Biochemist: The target is a bacterial alanine acetyltransferase, with this sequence: MFSYSVNADTQMRLLEVRDADPLFALLDQSRSYLREWLPFVDGTRTAKDTQDFIQGGLQQYASNNGFELGIWYRGELAGVLGLHYIHWPNRLTSIGYWMGERFQGRAIMTNACRALTDILFKEYGLNRVEIRVASQNLKSRAIPERLGFQNEGCRRQAEWLYDHYVDHVIYGMLAQDWKV

The starting minibinder is: MKVEYKGKEYNVFFPKNITEEERKEFLKALRENLPALVEDKKPVAFLVESPSGRYVIFTDEEGNVFIKLRMY

The two are predicted to dock like this:
């Protein structure tokens, strides 16, 4: 089994079908917290739903169109980090992420995003990595800001979230600006 | 299901548990982006938002079209 070591406490690897139950448990423990900004939460009702997500991610990986990573903190599944897609003609991707509620405040996602972004520029040869975040989701916005992504503007009312619209801030990083 | 573009048919695989309105919106987005999805020599994908979540539309090397829910 292949695992990428982010640091002594944190590993990330491709989500596999065997991770469906622990992923569902992590989400289920964090529903109210995650629901604030994530539209999929109410529709994720069983481990079959997380299994379908993982299967879809494996299909994308096989088609070179993106992949889904789990983040393990001290051996526990703590979050998800993945590529929505890879746009190869323009050599760009958009990444998304979340952490379980009890794993907040530990810099885990910032370190994982740094490692993934480095891989995407150096091993995948991409030119651009994007992060889109709801404008009021300050915790998620802090990650691209700490990593030096440029705030490239706001898309007003970009997403319907359960019962209201949210704006999206677009963060971009270019390979030429990425500091090792 | 199949969609036609320039005389070729492409299989389309929808996610489970979507509304008929979402299905219509996915088909509209698919038809608007189908040239990019099937004409490029390299894989192309794009994201579609809907009331039930965020979805990616992508193809495999056989030209099958998949629409999959994102969980982030």
């Amino acid at each position: 089994m292949f695992s990428y070591s982010v640091n002594a406490d944190t590993q990330m690897r491709l989500l596999e079908v065997r991770d469906a139950d622990p992923l569902f448990a992590l989400l289920d423990q964090s529903r109210s917290y995650l629901r604030e900004w994530l539209p999929f939460v109410d529709g994720t009702r069983t481990a079959k739903d997380t299994q379908d997500f993982i299967q879809g991610g494996l299909q994308q990986y096989a088609s070179n169109n993106g992949f889904e990573l789990g983040i393990w903190y001290r051996g526990e599944l703590a979050g998800v980090l993945g590529l929505h897609y890879i746009h190869w003609p323009n050599r760009l991707t958009s990444i998304g992420y979340w952490m379980g509620e009890r794993f907040q405040g530990r810099a885990i996602m910032t370190n994982a995003c740094r490692a993934l972004t480095d891989i995407l520029f150096k091993e995948y040869g991409l030119n651009r990595v994007e992060i889109r975040v709801a404008s009021q989701n300050l915790k998620s916005r802090a990650i691209p800001e700490r990593l030096g992504f440029q705030n490239e503007g706001c898309r007003r009312q970009a997403e319907w979230l359960y019962d209201h619209y949210v704006d999206h801030v677009i963060y971009g990083m270019l390979a030429q600006d990425w500091k090792v | 299901m199949k969609v036609e573009y320039k005389g070729k048919e492409y299989n389309v695989f929808f996610p489970k548990n979507i509304t008929e309105e979402e299905r219509k919106e996915f088909l509209k987005a698919l038809r608007e982006n189908l040239p990019a999805l099937v004409e490029d020599k390299k894989p192309v994908a794009f994201l579609v938002e809907s009331p039930s979540g965020r979805y990616v539309i992508f193809t495999d090397e056989e030209g099958n079209v998949f629409i999959k829910l994102r969980m982030y």

Structural biologist: All the structures and binding outcomes here are computed predictions, not experimental measurements.

Biochemist: The binder's loop residue K42 rests against target W88. Does K42I make a better or a worse binder?

Structural biologist: Neither; predicted binding stays comparable. Isoleucine keeps the W88 contact and also reaches target P89, to no evident benefit. The starting sequence remains the working design.

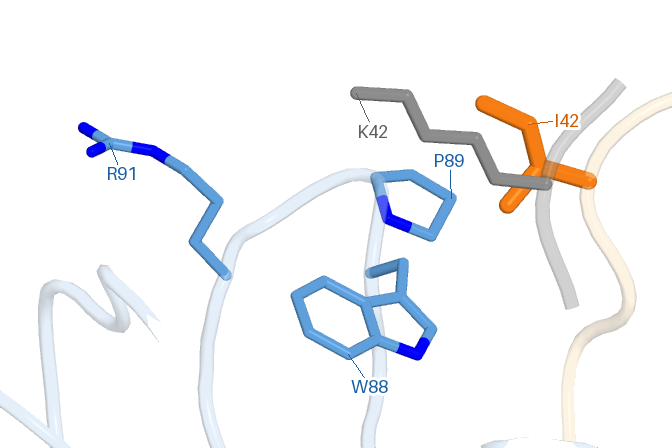
K42I beside target W88, P89 and R91, with the old side chain gray, the new one orange and target residues blue. In every panel, a dashed line is a polar contact in that particular model; some don't hold up in repeat predictions, and the text doesn't count them.

Biochemist: Binder F58, in strand 4, lies against target Q59, Q60 and N65. Binder M71, near the C-terminus, nestles among target F40, T44, D49, T50 and F53, with a backbone hydrogen bond to W98. Does F58I/M71F lose affinity?

Structural biologist: Yes, the predicted loss is large. The variant has no reliable docked position, so its contacts can't be read. A rigid ring may fit poorly where flexible methionine sat, but either substitution could be responsible.

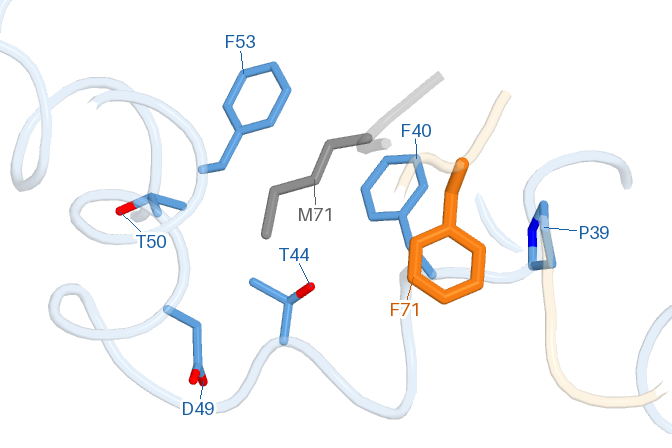
M71F, with the variant laid onto the earlier design's pose, near target F40, T44, D49, T50 and F53.

Biochemist: The binder's loop residue P51 only grazes target W160. What affinity change is expected for P51R?

Structural biologist: An increase is predicted. Arginine lies against W160 and hydrogen-bonds to target Y165, probably because its long chain reaches aromatic surface that proline can't. This becomes the working design.

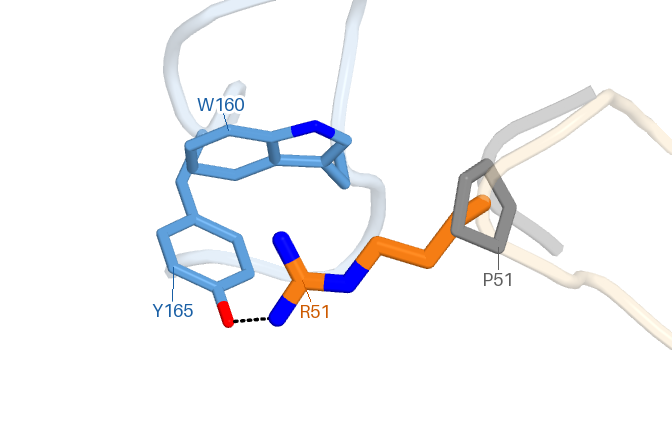
P51R with target W160 and Y165.

Biochemist: Back to binder M71, in its pocket by target F40 and F53. Does binding rise after M71Y alone?

Structural biologist: No, it falls in the prediction. Tyrosine keeps most of the contacts and adds a hydrogen bond to target T44, but loses D49. The pocket seems to suit a slender, flexible side chain better than a ring, so M71 stays.

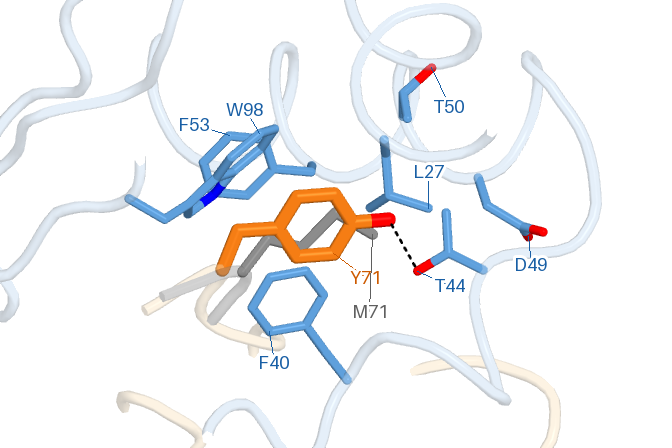
M71Y among target F40, T44, D49, T50, F53 and W98.

Biochemist: Binder K68, in strand 5, touches target G56. In the following loop, binder R70 forms a salt bridge with target E68, hydrogen-bonds to Q60 and the L83 backbone, and contacts H84. Is K68R/R70L expected to keep, gain or lose binding?

Structural biologist: It is likely to gain. R68 takes over the bonds to target E68 and Q60, and lies along F53 and G56, hydrogen-bonding to the F53 backbone. L70 keeps only the H84 contact. Plausibly, one arginine now serves those polar partners from a better position while leucine supplies nonpolar packing, though neither can be credited separately. Both enter the working design.

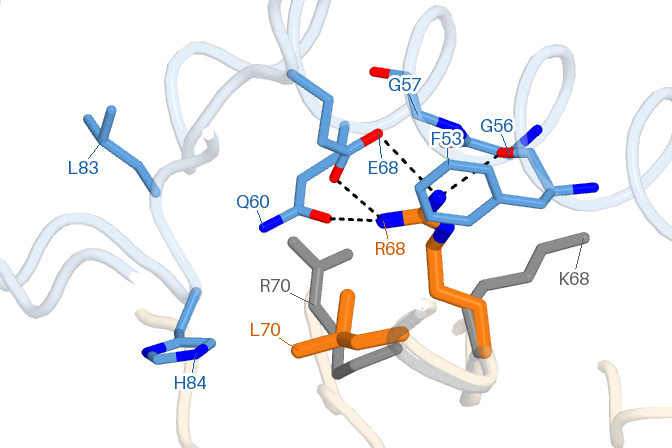
K68R/R70L with target F53, G56, Q60, E68, L83 and H84.

Biochemist: Binder K24, in helix 1, has no lasting contact with the target, while L69, in strand 5, touches target F40. Is the binder better or worse with K24E/L69K?

Structural biologist: Neither; it is modelled as comparable. E24 stays off the target, and K69 still meets F40, perhaps because lysine's hydrocarbon stem can stand in for leucine. Neither is carried forward.

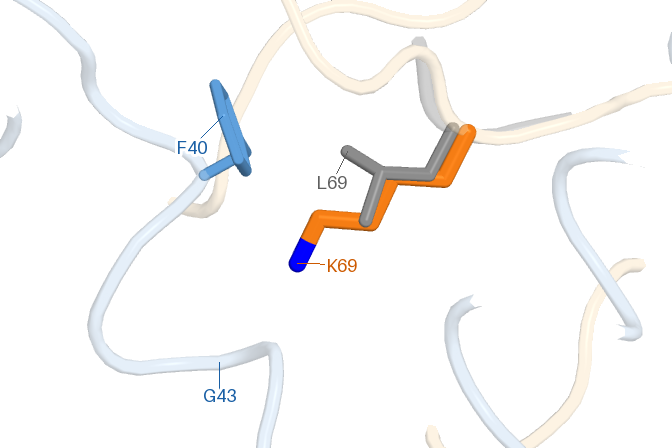
L69K near target F40 and G43.

Biochemist: Binder A45, in strand 3, sits against target N65. Does A45G lose affinity?

Structural biologist: No, it is predicted to gain affinity. Glycine only brushes target N65, Y85, I86 and H87, but the neighboring loop engages: binder P43 forms a backbone-to-backbone hydrogen bond with target W88, and binder D40 and K42 reach target P89. Removing the methyl group apparently lets this stretch settle closer. G45 joins the working design.

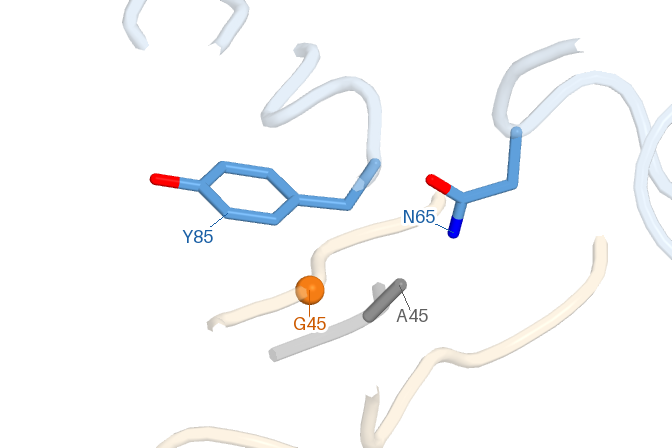
A45G beside target N65 and Y85.

Biochemist: In strand 4, binder V56 contacts target Y85. What is the expected affinity change for V56T?

Structural biologist: None to speak of is predicted. The similarly shaped threonine trades that contact for a hydrogen bond to the target's H84 backbone, which looks like an even exchange. V56 stays.

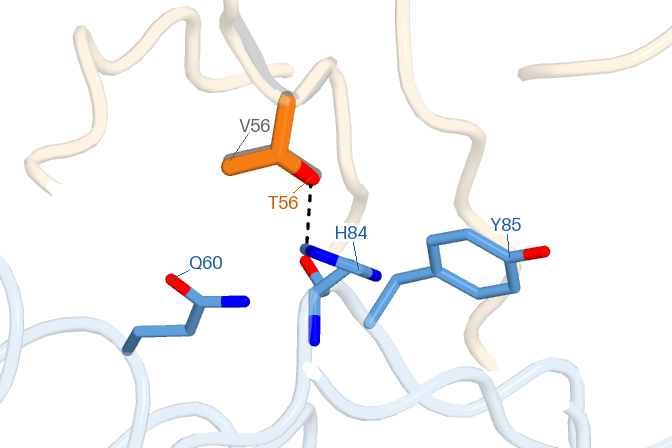
V56T with target Q60, H84 and Y85.

Biochemist: Binder F26, in helix 1, makes no consistent target contact, and K42 now touches both target W88 and P89. Does binding rise after F26L/K42I?

Structural biologist: No, computed binding falls. L26 remains off the interface, and I42 keeps P89 but loses W88. Binder D40 also leaves P89, and binder Y72 loses target V80. The disturbed loop is a plausible cause, but this pair alone can't separate the substitutions.

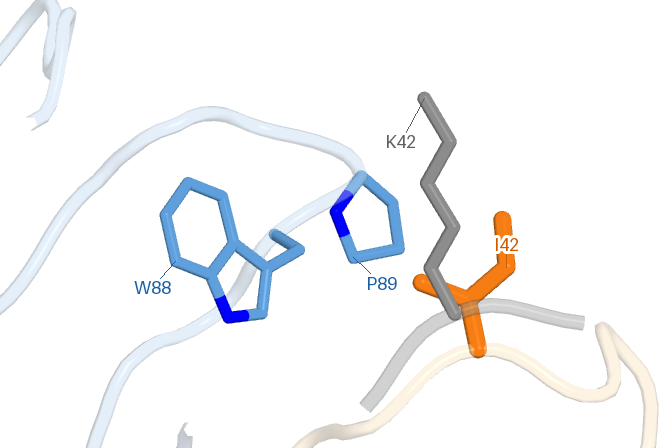
K42I, from the F26L/K42I variant, with target W88 and P89.

Biochemist: Then take K42I by itself in the working design, where the lysine spans target W88 and P89. Should it keep, gain or lose binding?

Structural biologist: It is likely to lose binding, by a large margin. Again I42 misses W88 and binder D40 leaves P89; binder R68 also loses a hydrogen bond to the target's G56 backbone. The same substitution was neutral in the starting design, so context matters: perhaps the loop, as it sits with G45, needs lysine's reach. The contacts don't explain why the drop is smaller alongside F26L. K42 stays.

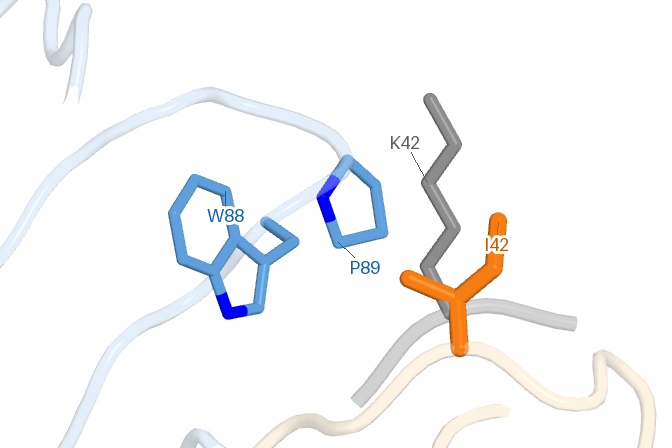
K42I alone, with target W88 and P89.

Biochemist: Binder G45 lightly touches target N65 and the Y85 to H87 stretch. Does G45M give a better or a worse binder?

Structural biologist: A much worse one, by prediction. Methionine contacts target Q60, N65 and Y85, but the binder loop loses its backbone hydrogen bond to W88 and the D40 and K42 contacts with P89. Those are just what glycine brought, suggesting that even a small side chain here holds the loop away.

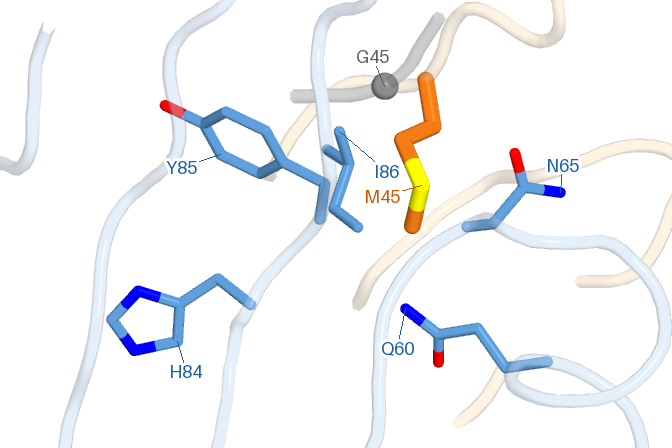
G45M among target Q60, N65, H84, Y85 and I86.

Biochemist: Binder L47, in strand 3, lies against target H84, Y85 and R132, and the binder's loop residue E61 hydrogen-bonds to target N64. Does L47E/E61D lose affinity?

Structural biologist: Yes, a loss is predicted. E47 keeps touching H84 and Y85, hydrogen-bonds to H84 and forms a salt bridge with R132. The shorter D61 loses N64, and binder V44 slips off target H87. Partly burying a charge may cost more than its new bonds repay, or the missing N64 bond may matter. Neither substitution is kept.

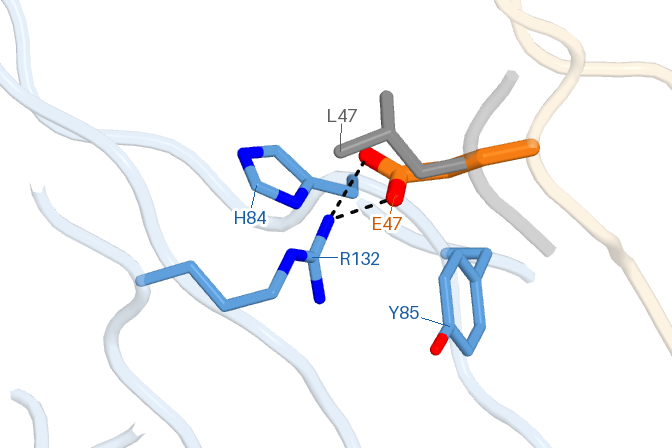
L47E with target H84, Y85 and R132.

Biochemist: The binder's loop residue E62 has no stable partner on the target. What affinity change is expected for E62K?

Structural biologist: Essentially none is predicted. Lysine finds no partner either, which is probably why reversing the charge matters so little. The working design is unchanged.

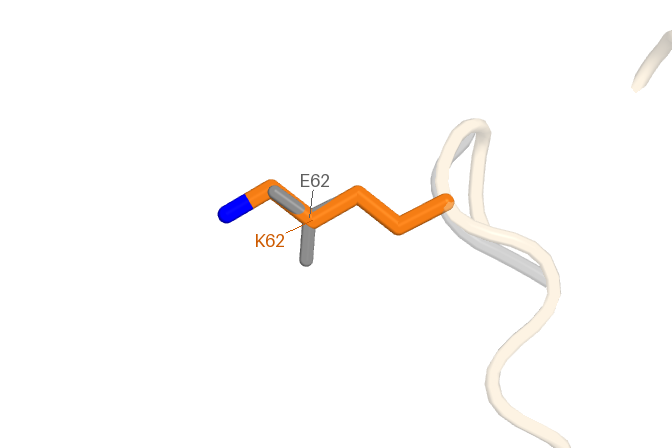
E62K, with no target residue close enough to be drawn.

Biochemist: The binder's loop residue V44 touches target H87 and P89 and makes a backbone hydrogen bond to N65. Does binding rise after V44L?

Structural biologist: No, it falls sharply in the prediction. Leucine keeps N65 and H87 but loses P89, as does binder K42, and binder D60 loses target S63. The loop probably fits too closely to accept a longer, differently branched side chain. V44 stays.

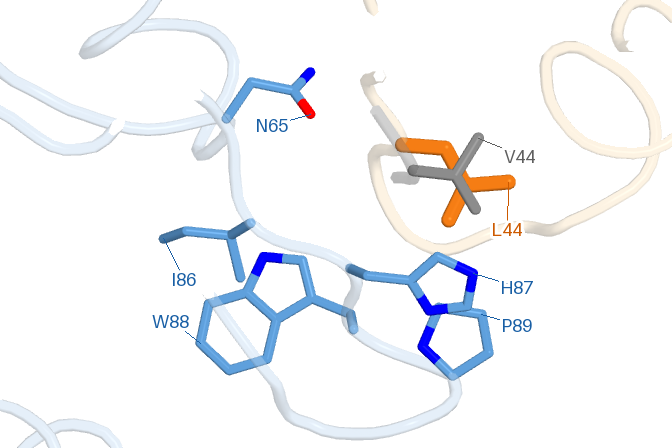
V44L with target N65, H87, W88 and P89.

Biochemist: Binder R51 lies on target W160 and hydrogen-bonds to Y165. Is R51M expected to keep, gain or lose binding?

Structural biologist: It is likely to keep it. Methionine retains W160 without the Y165 bond, suggesting that arginine's advantage over proline comes more from packing on the tryptophan than from charge or hydrogen bonding. R51 is retained.

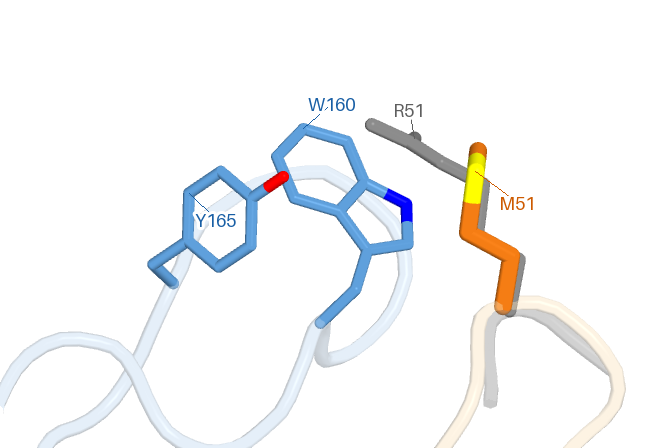
R51M with target W160 and Y165.

Biochemist: The binder's loop residue D40 touches target P89. Is the binder better or worse with D40W?

Structural biologist: Neither; predicted binding is comparable. Tryptophan contacts target H87 as well as P89, but this may be too peripheral for extra surface to help. D40 stays.

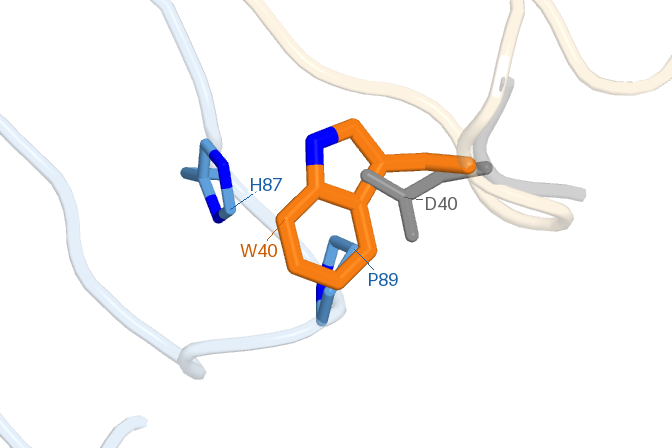
D40W beside target H87 and P89.

Biochemist: Which design comes out best overall?

Structural biologist: The one carrying A45G/P51R/K68R/R70L, which has a confidently modelled interface and is predicted to bind far better than the start. Its sequence is: MKVEYKGKEYNVFFPKNITEEERKEFLKALRENLPALVEDKKPVGFLVESRSGRYVIFTDEEGNVFIRLLMY

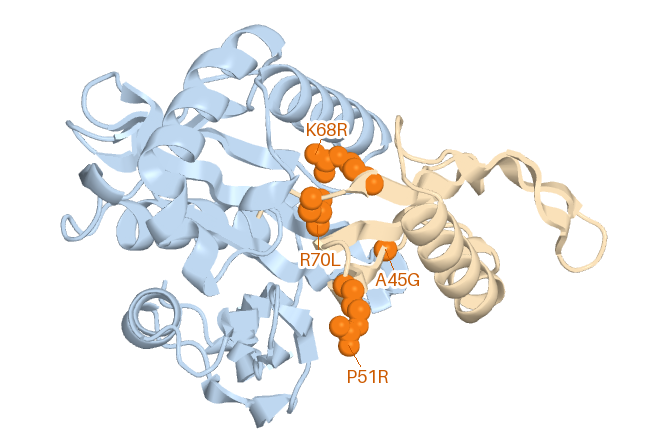
The final complex, with the target pale blue, the binder pale orange and side chains that differ from the start as orange spheres.

Biochemist: What does this target want from a binder?

Structural biologist: The predictions favor a close fit along the target's H84 to P89 stretch: glycine at binder position 45, compact valine at 44 and, in that setting, lysine at 42, with the P43 backbone bonded to target W88. They favor a long side chain, arginine or methionine, at binder position 51 against target W160. Binder R68, paired with L70, serves target E68 and Q60, and flexible M71 suits the pocket by target F40 and F53.

Binder Y72, enclosed by target F53, V80 and H84 and hydrogen-bonded to target E68, also carries the modelled interface. So do the salt bridges from binder E49 to target R132 and binder R54 to target E159, though none of these three residues was varied. Binder L47, F58 and E61 are best left alone, with the caveat that each was changed only in a pair.

The predictions argue against added bulk at binder positions 44 and 45, isoleucine at 42 once G45 is present, and an aromatic ring at 71. Positions 24, 40, 56, 62 and 69 tolerate the substitutions tried. Throughout, an added contact is no guarantee of better predicted binding, especially when it costs the neighboring residues theirs.